# Mutating a minibinder against a bacterial cupin

The target is a bacterial cupin.

Target sequence: MGEIFEKEDRVDGWVLYILKDRDMRARVRHLNPAAEMGLHSTEGWEEFIHIIGGSGEVFTKPPLSRGQWKSVERGWTFYLHKNTEHCLKASEDGMTYLAVVVRDGFRWRDEKRTTLGDILKDLKSYIKERI

Starting minibinder: MSLEELFEILERAKGNPEAAKEFMKKSTKKFEDVVKNGSYDKEDLIIDAFALFVVARMYSPEGPVLFISSSSLYLIS

This is the structural model for those sequences.
């Protein structure tokens, strides 16, 4: 038996909430044609964005760097480190994307020494604690 | 997907950009289907979302932004 997602209608599209947890949040968001999400910062979070429909542009600006725009379409994925300003702008076709944010880069913060076994161990621990 | 299956997928993706691309394409399709169907197995989706995040981190451990298209992998730092 599957769960029904909570869907929130908005002026600029809609949001489908998949997961809302202390250390990880996941949602699917749709931007109506030509709609734009406002400029935001990841702050203390890391964010994974995956375009699942439509197309548009993404603006990213890490600290102490110039910002840049990149055209994106279905299948494009980008990963934002903490303190990254970003904005998504839908084309005339609209844009639908998955957004996953993870607080504090948990479990694999020592990445240069992290093995796949360590990553799997962290995931197993996460699942047991929260699901 | 089981955690053991996930381990095998992550093992293949590490150091193998084509395997990473293949996984991301399959995951894209999975999330598209979830949106269409309006229902899901919660644990299954959380494992997949976590896996996507881990694979993205494999190819951008220190970079500010990673872009991956359906036809290729682009690394931007």
């Amino acid at each position: 038996m599957g769960e029904i997602f909570e869907k929130e209608d908005r002026v600029d599209g809609w949001v489908l909430y998949i997961l809302k947890d202390r250390d990880m949040r996941a949602r699917v968001r749709h931007l109506n044609p030509a709609a734009e999400m406002g400029l935001h910062s990841t702050e203390g979070w890391e964010e994974f964005i995956h375009i699942i429909g439509g197309s548009g542009e993404v603006f990213t600006k890490p600290p102490l760097s110039r910002g840049q725009w990149k055209s994106v379409e279905r299948g494009w994925t980008f990963y934002l480190h903490k303190n990254t300003e970003h904005c998504l702008k839908a084309s005339e076709d609209g844009m639908t994307y998955l957004a996953v944010v993870v607080r504090d880069g948990f479990r694999w913060r020592d990445e240069k020494r992290t093995t796949l076994g360590d990553i799997l161990k962290d995931l197993k621990s996460y699942i047991k604690e929260r699901i | 997907m089981s955690l053991e299956e996930l381990f095998e997928i992550l093992e293949r993706a590490k150091g193998n950009p084509e395997a990473a691309k293949e996984f991301m394409k399959k995951s894209t399709k999975k999330f598209e289907d979830v949106v269409k169907n309006g229902s899901y197995d919660k644990e299954d989706l959380i494992i997949d979302a976590f896996a996507l995040f881990v694979v993205a981190r494999m190819y951008s451990p220190e970079g500010p932004v990673l872009f991956i298209s359906s036809s290729s992998l682009y690394l931007i730092s």

All structures described here, and all gains, losses and neutral effects, are computed rather than measured.

## Mutant 1: K14F

The sequence containing K14F is predicted to bind about as tightly as the starting design, which remains the running best. In the loop after the binder's first helix, lysine and phenylalanine both rest against target L116. The ring finds no additional partner.

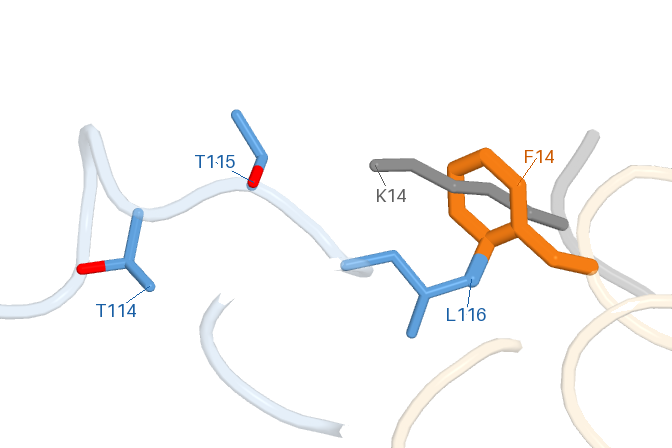
K14F near target T114, T115 and L116, with the old side chain gray, the new one orange and target residues blue. Each close-up shows one of several predicted models, with close polar atoms joined by dashes; the text counts only contacts that most of the models share.

## Mutant 2: F67L

Following F67L, the modelled complex is about equally stable, and F67 is retained. On the binder's first strand, leucine keeps the ring's contacts with target K70, W76 and F78 but no longer reaches V58. A smaller hydrophobic group appears sufficient here.

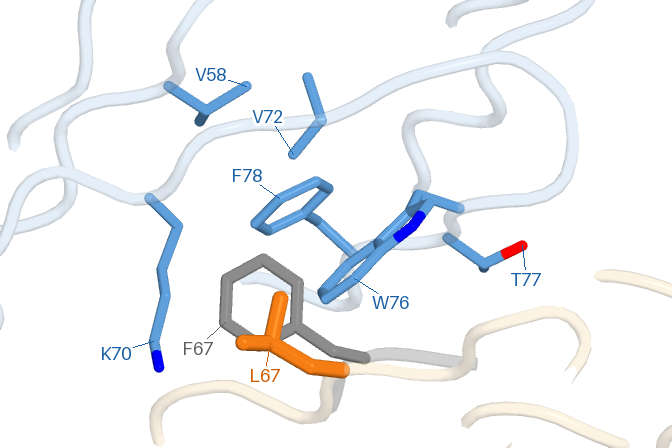
F67L with target V58, K70, V72, W76 and F78.

## Mutant 3: A49L

A49L yields a binder predicted to grip the target far more firmly, and it becomes the running best. Alanine, in the binder's third helix, only grazes target V100. Leucine reaches L19, M24, A26 and L98, nonpolar residues on the target's strands. It probably fills space that a methyl group leaves empty, burying more hydrophobic surface. Binder G38 also gains a backbone hydrogen bond with target F5.

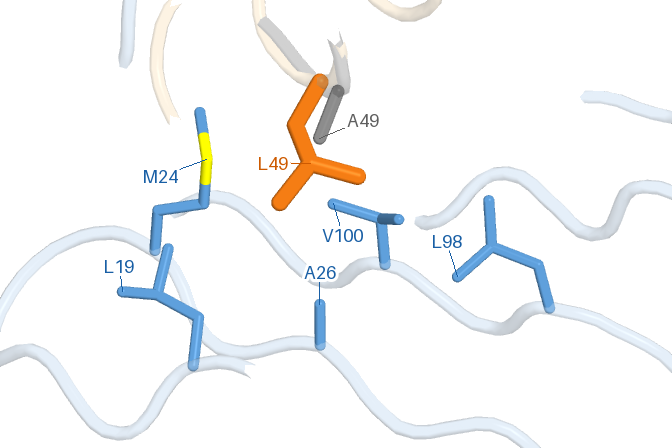
A49L among target L19, M24, A26, L98 and V100.

## Mutant 4: K14R

The sequence containing K14R is expected to bind about as tightly as the running best, so K14 stays. The loop lysine now has no persistent target contact, and arginine merely brushes target L116. Together with K14F, this suggests a peripheral, tolerant position.

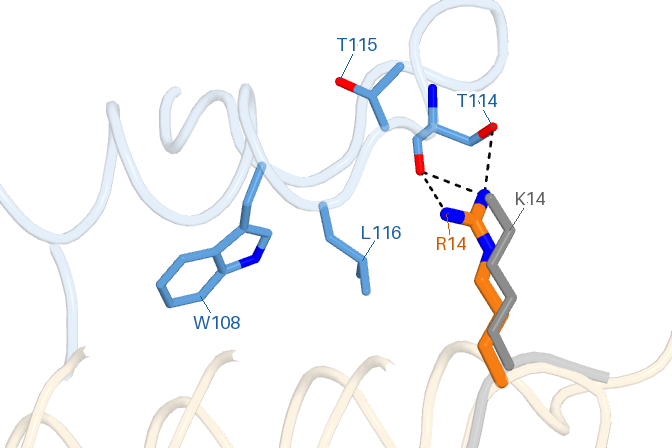
K14R near target W108, T114, T115 and L116.

## Mutant 5: Y74F

Following Y74F, the complex has roughly the same computed stability, and the mutation is not kept. Tyrosine on the binder's second strand lies against target K70, whereas phenylalanine holds no consistent contact. Neither that contact nor the hydroxyl seems important.

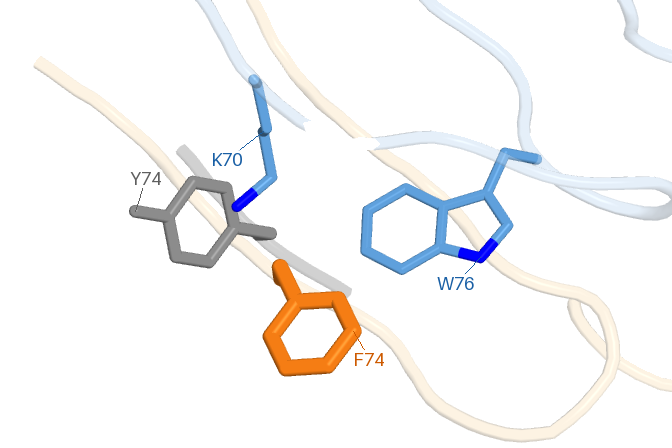
Y74F near target K70 and W76.

## Mutant 6: F53K and I68M

Together, F53K and I68M yield a firmer predicted grip, and both enter the running best. In the binder's third helix, F53 contacts target F48, Y79 and V102. Lysine keeps F48 and Y79 and exchanges V102 for W108, plausibly because its long hydrocarbon stem can lie along aromatic rings.

On the binder's first strand, I68 shares a backbone hydrogen bond with target T77, while M68 only skims W76 in this model. Binder R57 also loses its salt bridge to target E46. The contacts do not clearly explain the gain, and neither mutation can be credited alone.

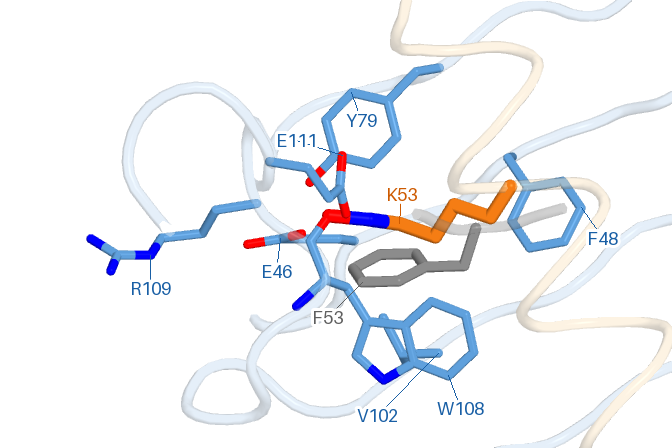
F53K with target E46, F48, Y79, V102 and W108.

## Mutant 7: K29M

The sequence containing K29M binds with essentially unchanged predicted tightness, leaving the running best in place. Both side chains make only glancing contact with target R74 from the binder's second helix. Removing a positive charge this loosely engaged apparently matters little.

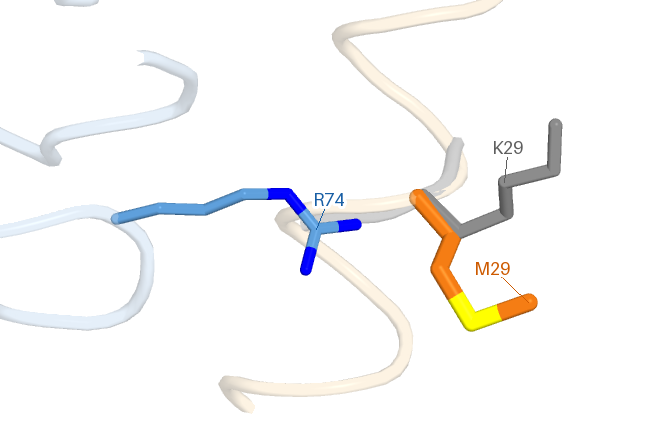
K29M beside target R74.

## Mutant 8: K42E

Following K42E, the modelled complex is less stable, so K42 is retained. This lysine in the binder's third helix lies against target E3 and I131. Glutamate forms a salt bridge with target R130, but also brings negative charge close to E3. Repulsion and lost packing may outweigh the new ion pair, so a charge reversal must be judged against all its neighbours.

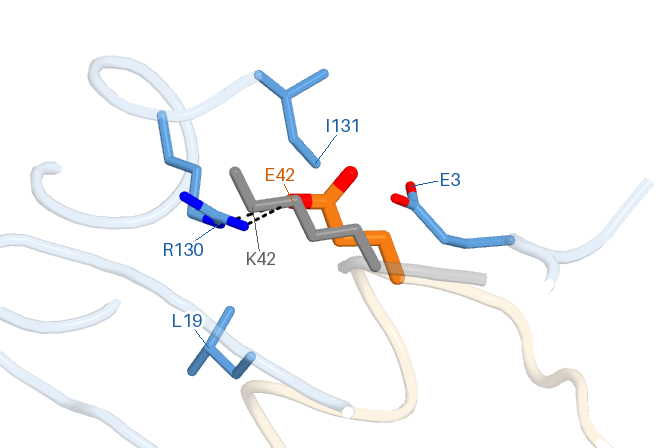
K42E with target E3, L19, R130 and I131.

## Mutant 9: L45Y

L45Y yields a binder expected to grip far less firmly than the running best, and it is set aside. Leucine in the binder's third helix nestles against target I18, whereas tyrosine finds no stable partner. Binder V35 and L52 also lose contact with target L16 and H50, respectively. The larger, rigid ring with its polar hydroxyl probably fits poorly and disturbs the surrounding packing.

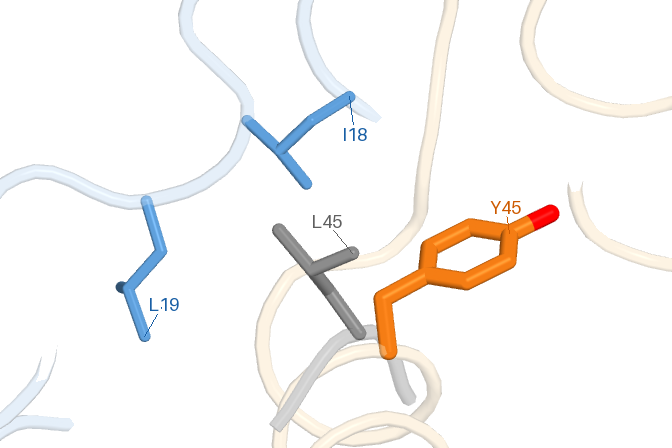
L45Y beside target I18 and L19.

## Mutant 10: V65T

The sequence containing V65T is predicted to bind about as tightly, and V65 stays. Valine on the binder's first strand lightly touches target T60 and Y79. Threonine, similar in shape, adds only faint contacts with target P62, L80 and T84. Such loose packing may explain why a hydroxyl is tolerated.

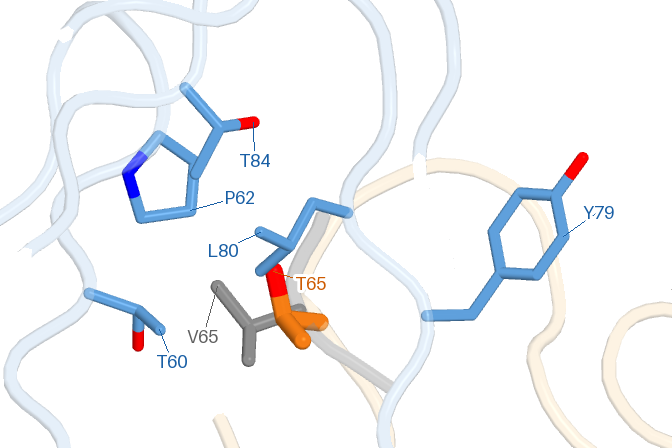
V65T with target T60, P62, Y79, L80 and T84.

## Mutant 11: L52S

Following L52S, the computed complex is far less stable, and the running best keeps L52. From the binder's third helix, leucine covers target F48 and H50. Serine reaches only F48, and neighbouring binder K53 loses its own contact with that ring. A short polar side chain likely leaves this part of the target's sheet poorly filled.

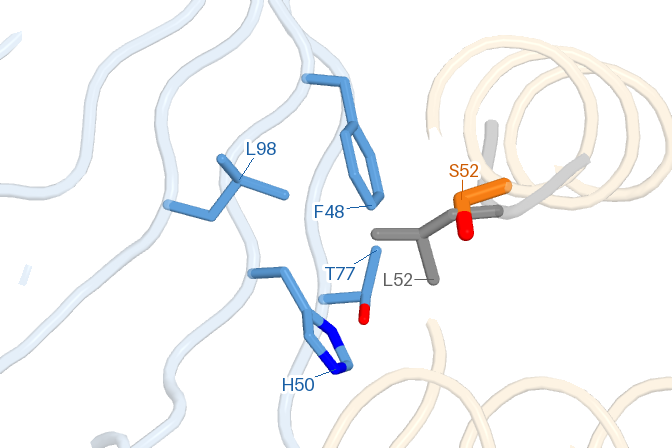
L52S with target F48, H50, T77 and L98.

## Mutant 12: L10F and S69I

L10F with S69I yields about the same predicted grip as the running best, and neither is carried forward. In the binder's first helix, phenylalanine keeps leucine's contact with target L116 and adds I119. At binder loop position 69, a light touch on target W76 gives way to one on P62. The added hydrophobic bulk brings no net benefit, although opposing effects could be hidden within the pair.

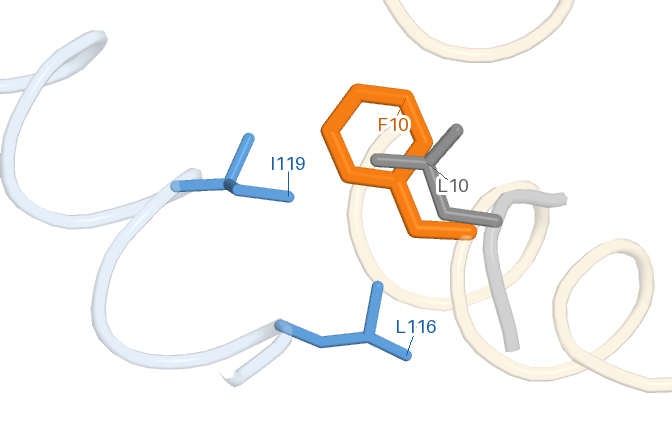
L10F against target L116 and I119.

## Mutant 13: L52M

The sequence containing L52M is predicted to bind more tightly and becomes the running best. Methionine preserves leucine's packing on target F48 and H50 and extends to L98, which binder L49 also contacts. Binder R57 regains its salt bridge with target E46. Read alongside L52S, this suggests that the site rewards nonpolar reach: serine falls short, leucine serves, and flexible methionine fills it better.

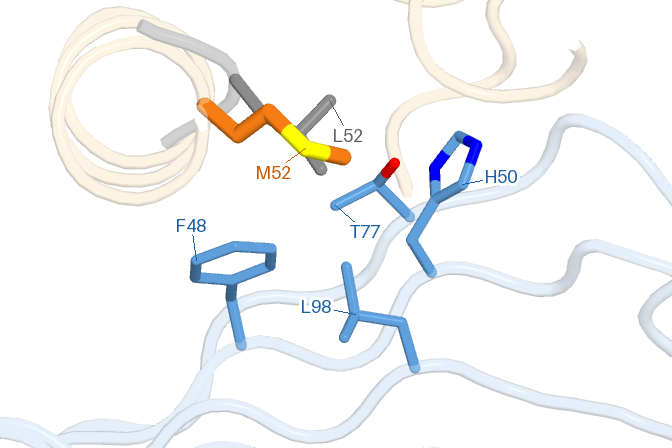
L52M with target F48, H50, T77 and L98.

## Mutant 14: P64K

Following P64K, the modelled complex is more stable, and the mutation joins the running best. Proline, in the loop before the binder's first strand, sits against target T60 and P62. Lysine only grazes target Y79 and H81, so its own contacts hardly explain the gain.

Nearby, however, binder A56 now meets target Y79, binder P61 forms a backbone hydrogen bond to target H81, and binder E62 packs against that histidine. Removing proline's backbone constraint may let the loop settle more favorably.

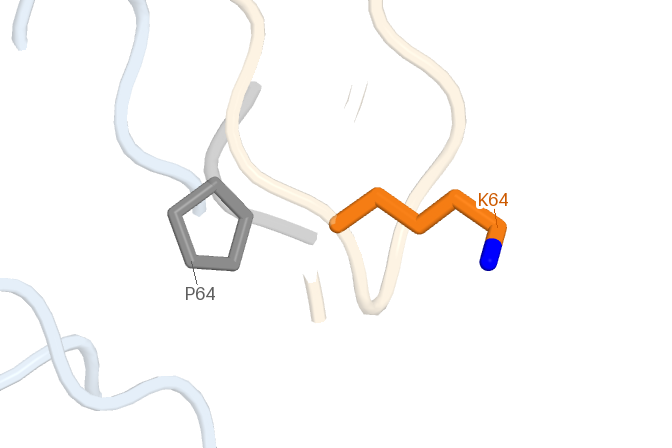
P64K, with the old binder superimposed on the new pose and no target residue near enough to be drawn.

## Mutant 15: F50L

F50L yields a binder expected to grip about as firmly as the running best, so F50 remains. In the binder's third helix, phenylalanine contacts target W108, I119 and L123. Leucine keeps L123 and trades the others for M24, F106, Y126 and I127, while binder L3 and L6 lose some packing on the target's helix. The hydrophobic contacts seem to be redistributed without net gain.

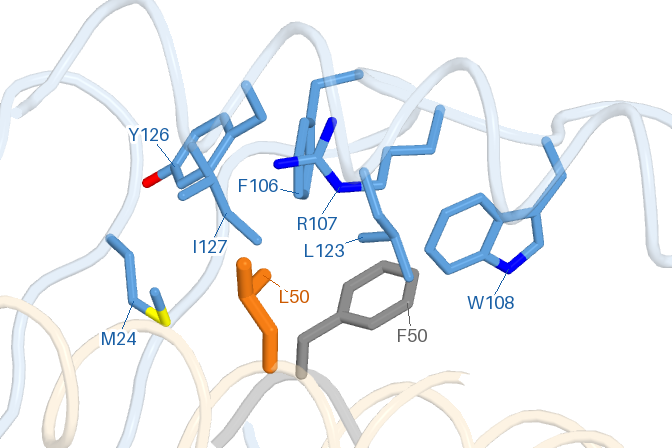
F50L among target M24, F106, W108, L123, Y126 and I127.

## Mutant 16: P61I and S70P

The sequence containing P61I and S70P has about the same predicted affinity, and the running best is unchanged. Both mutations lie in binder loops. Isoleucine loses P61's backbone hydrogen bond to target H81, keeping only slight contact. Proline at position 70 meets target G75, where serine had no regular partner. Loss and gain may cancel, but the pair does not separate them.

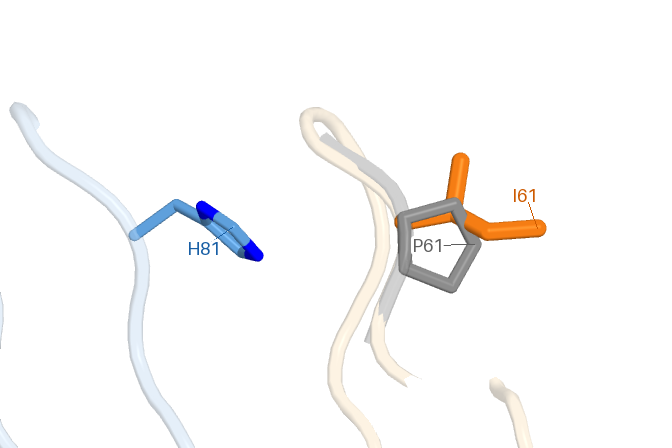
P61I beside target H81.

## What this target wants from a binder

The best design is mutant 14, which carries A49L, L52M, F53K, P64K and I68M. It is predicted to bind far better than the starting design, with a confidently modelled interface.

Final sequence: MSLEELFEILERAKGNPEAAKEFMKKSTKKFEDVVKNGSYDKEDLIIDLFAMKVVARMYSPEGKVLFMSSSSLYLIS

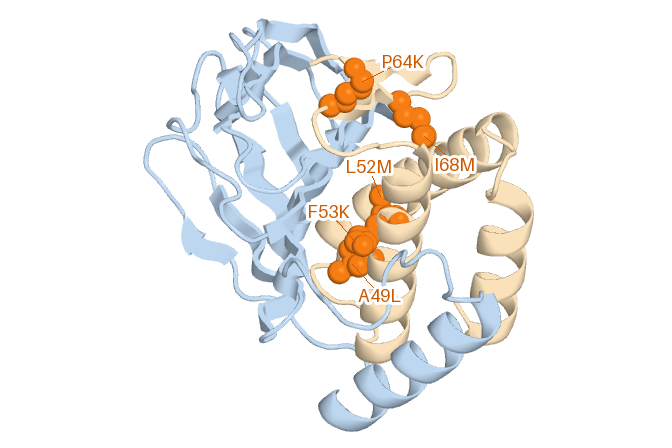
The whole final complex, with the target pale blue, the binder pale orange and side chains that differ from the start as orange spheres.

The predictions favor well-fitted nonpolar side chains along the binder's third helix: leucine at 45 against target I18, leucine at 49 against L19, M24 and L98, and methionine at 52 across F48, H50 and L98. Binder position 50 accepts phenylalanine or leucine against target L123. Lysine suits binder position 42, near target E3 and I131. Lysine at 53, beside target F48 and Y79, is supported only in combination with binder M68.

Around this core, the modelled binder's first helix presents hydrophobic residues to target L116, L120 and L123. Binder L66 and M68 pair through their backbones with target Y79 and T77, respectively, and binder position 67 accepts phenylalanine or leucine. The preceding loop fares better with lysine than proline at 64, possibly through a closer fit around target H81.

The predictions disfavor tyrosine at binder position 45, a small polar residue at 52, a negative charge at 42 and a return to alanine at 49. The substitutions tried at the lightly engaged binder positions 14, 29, 65 and 74 make little computed difference.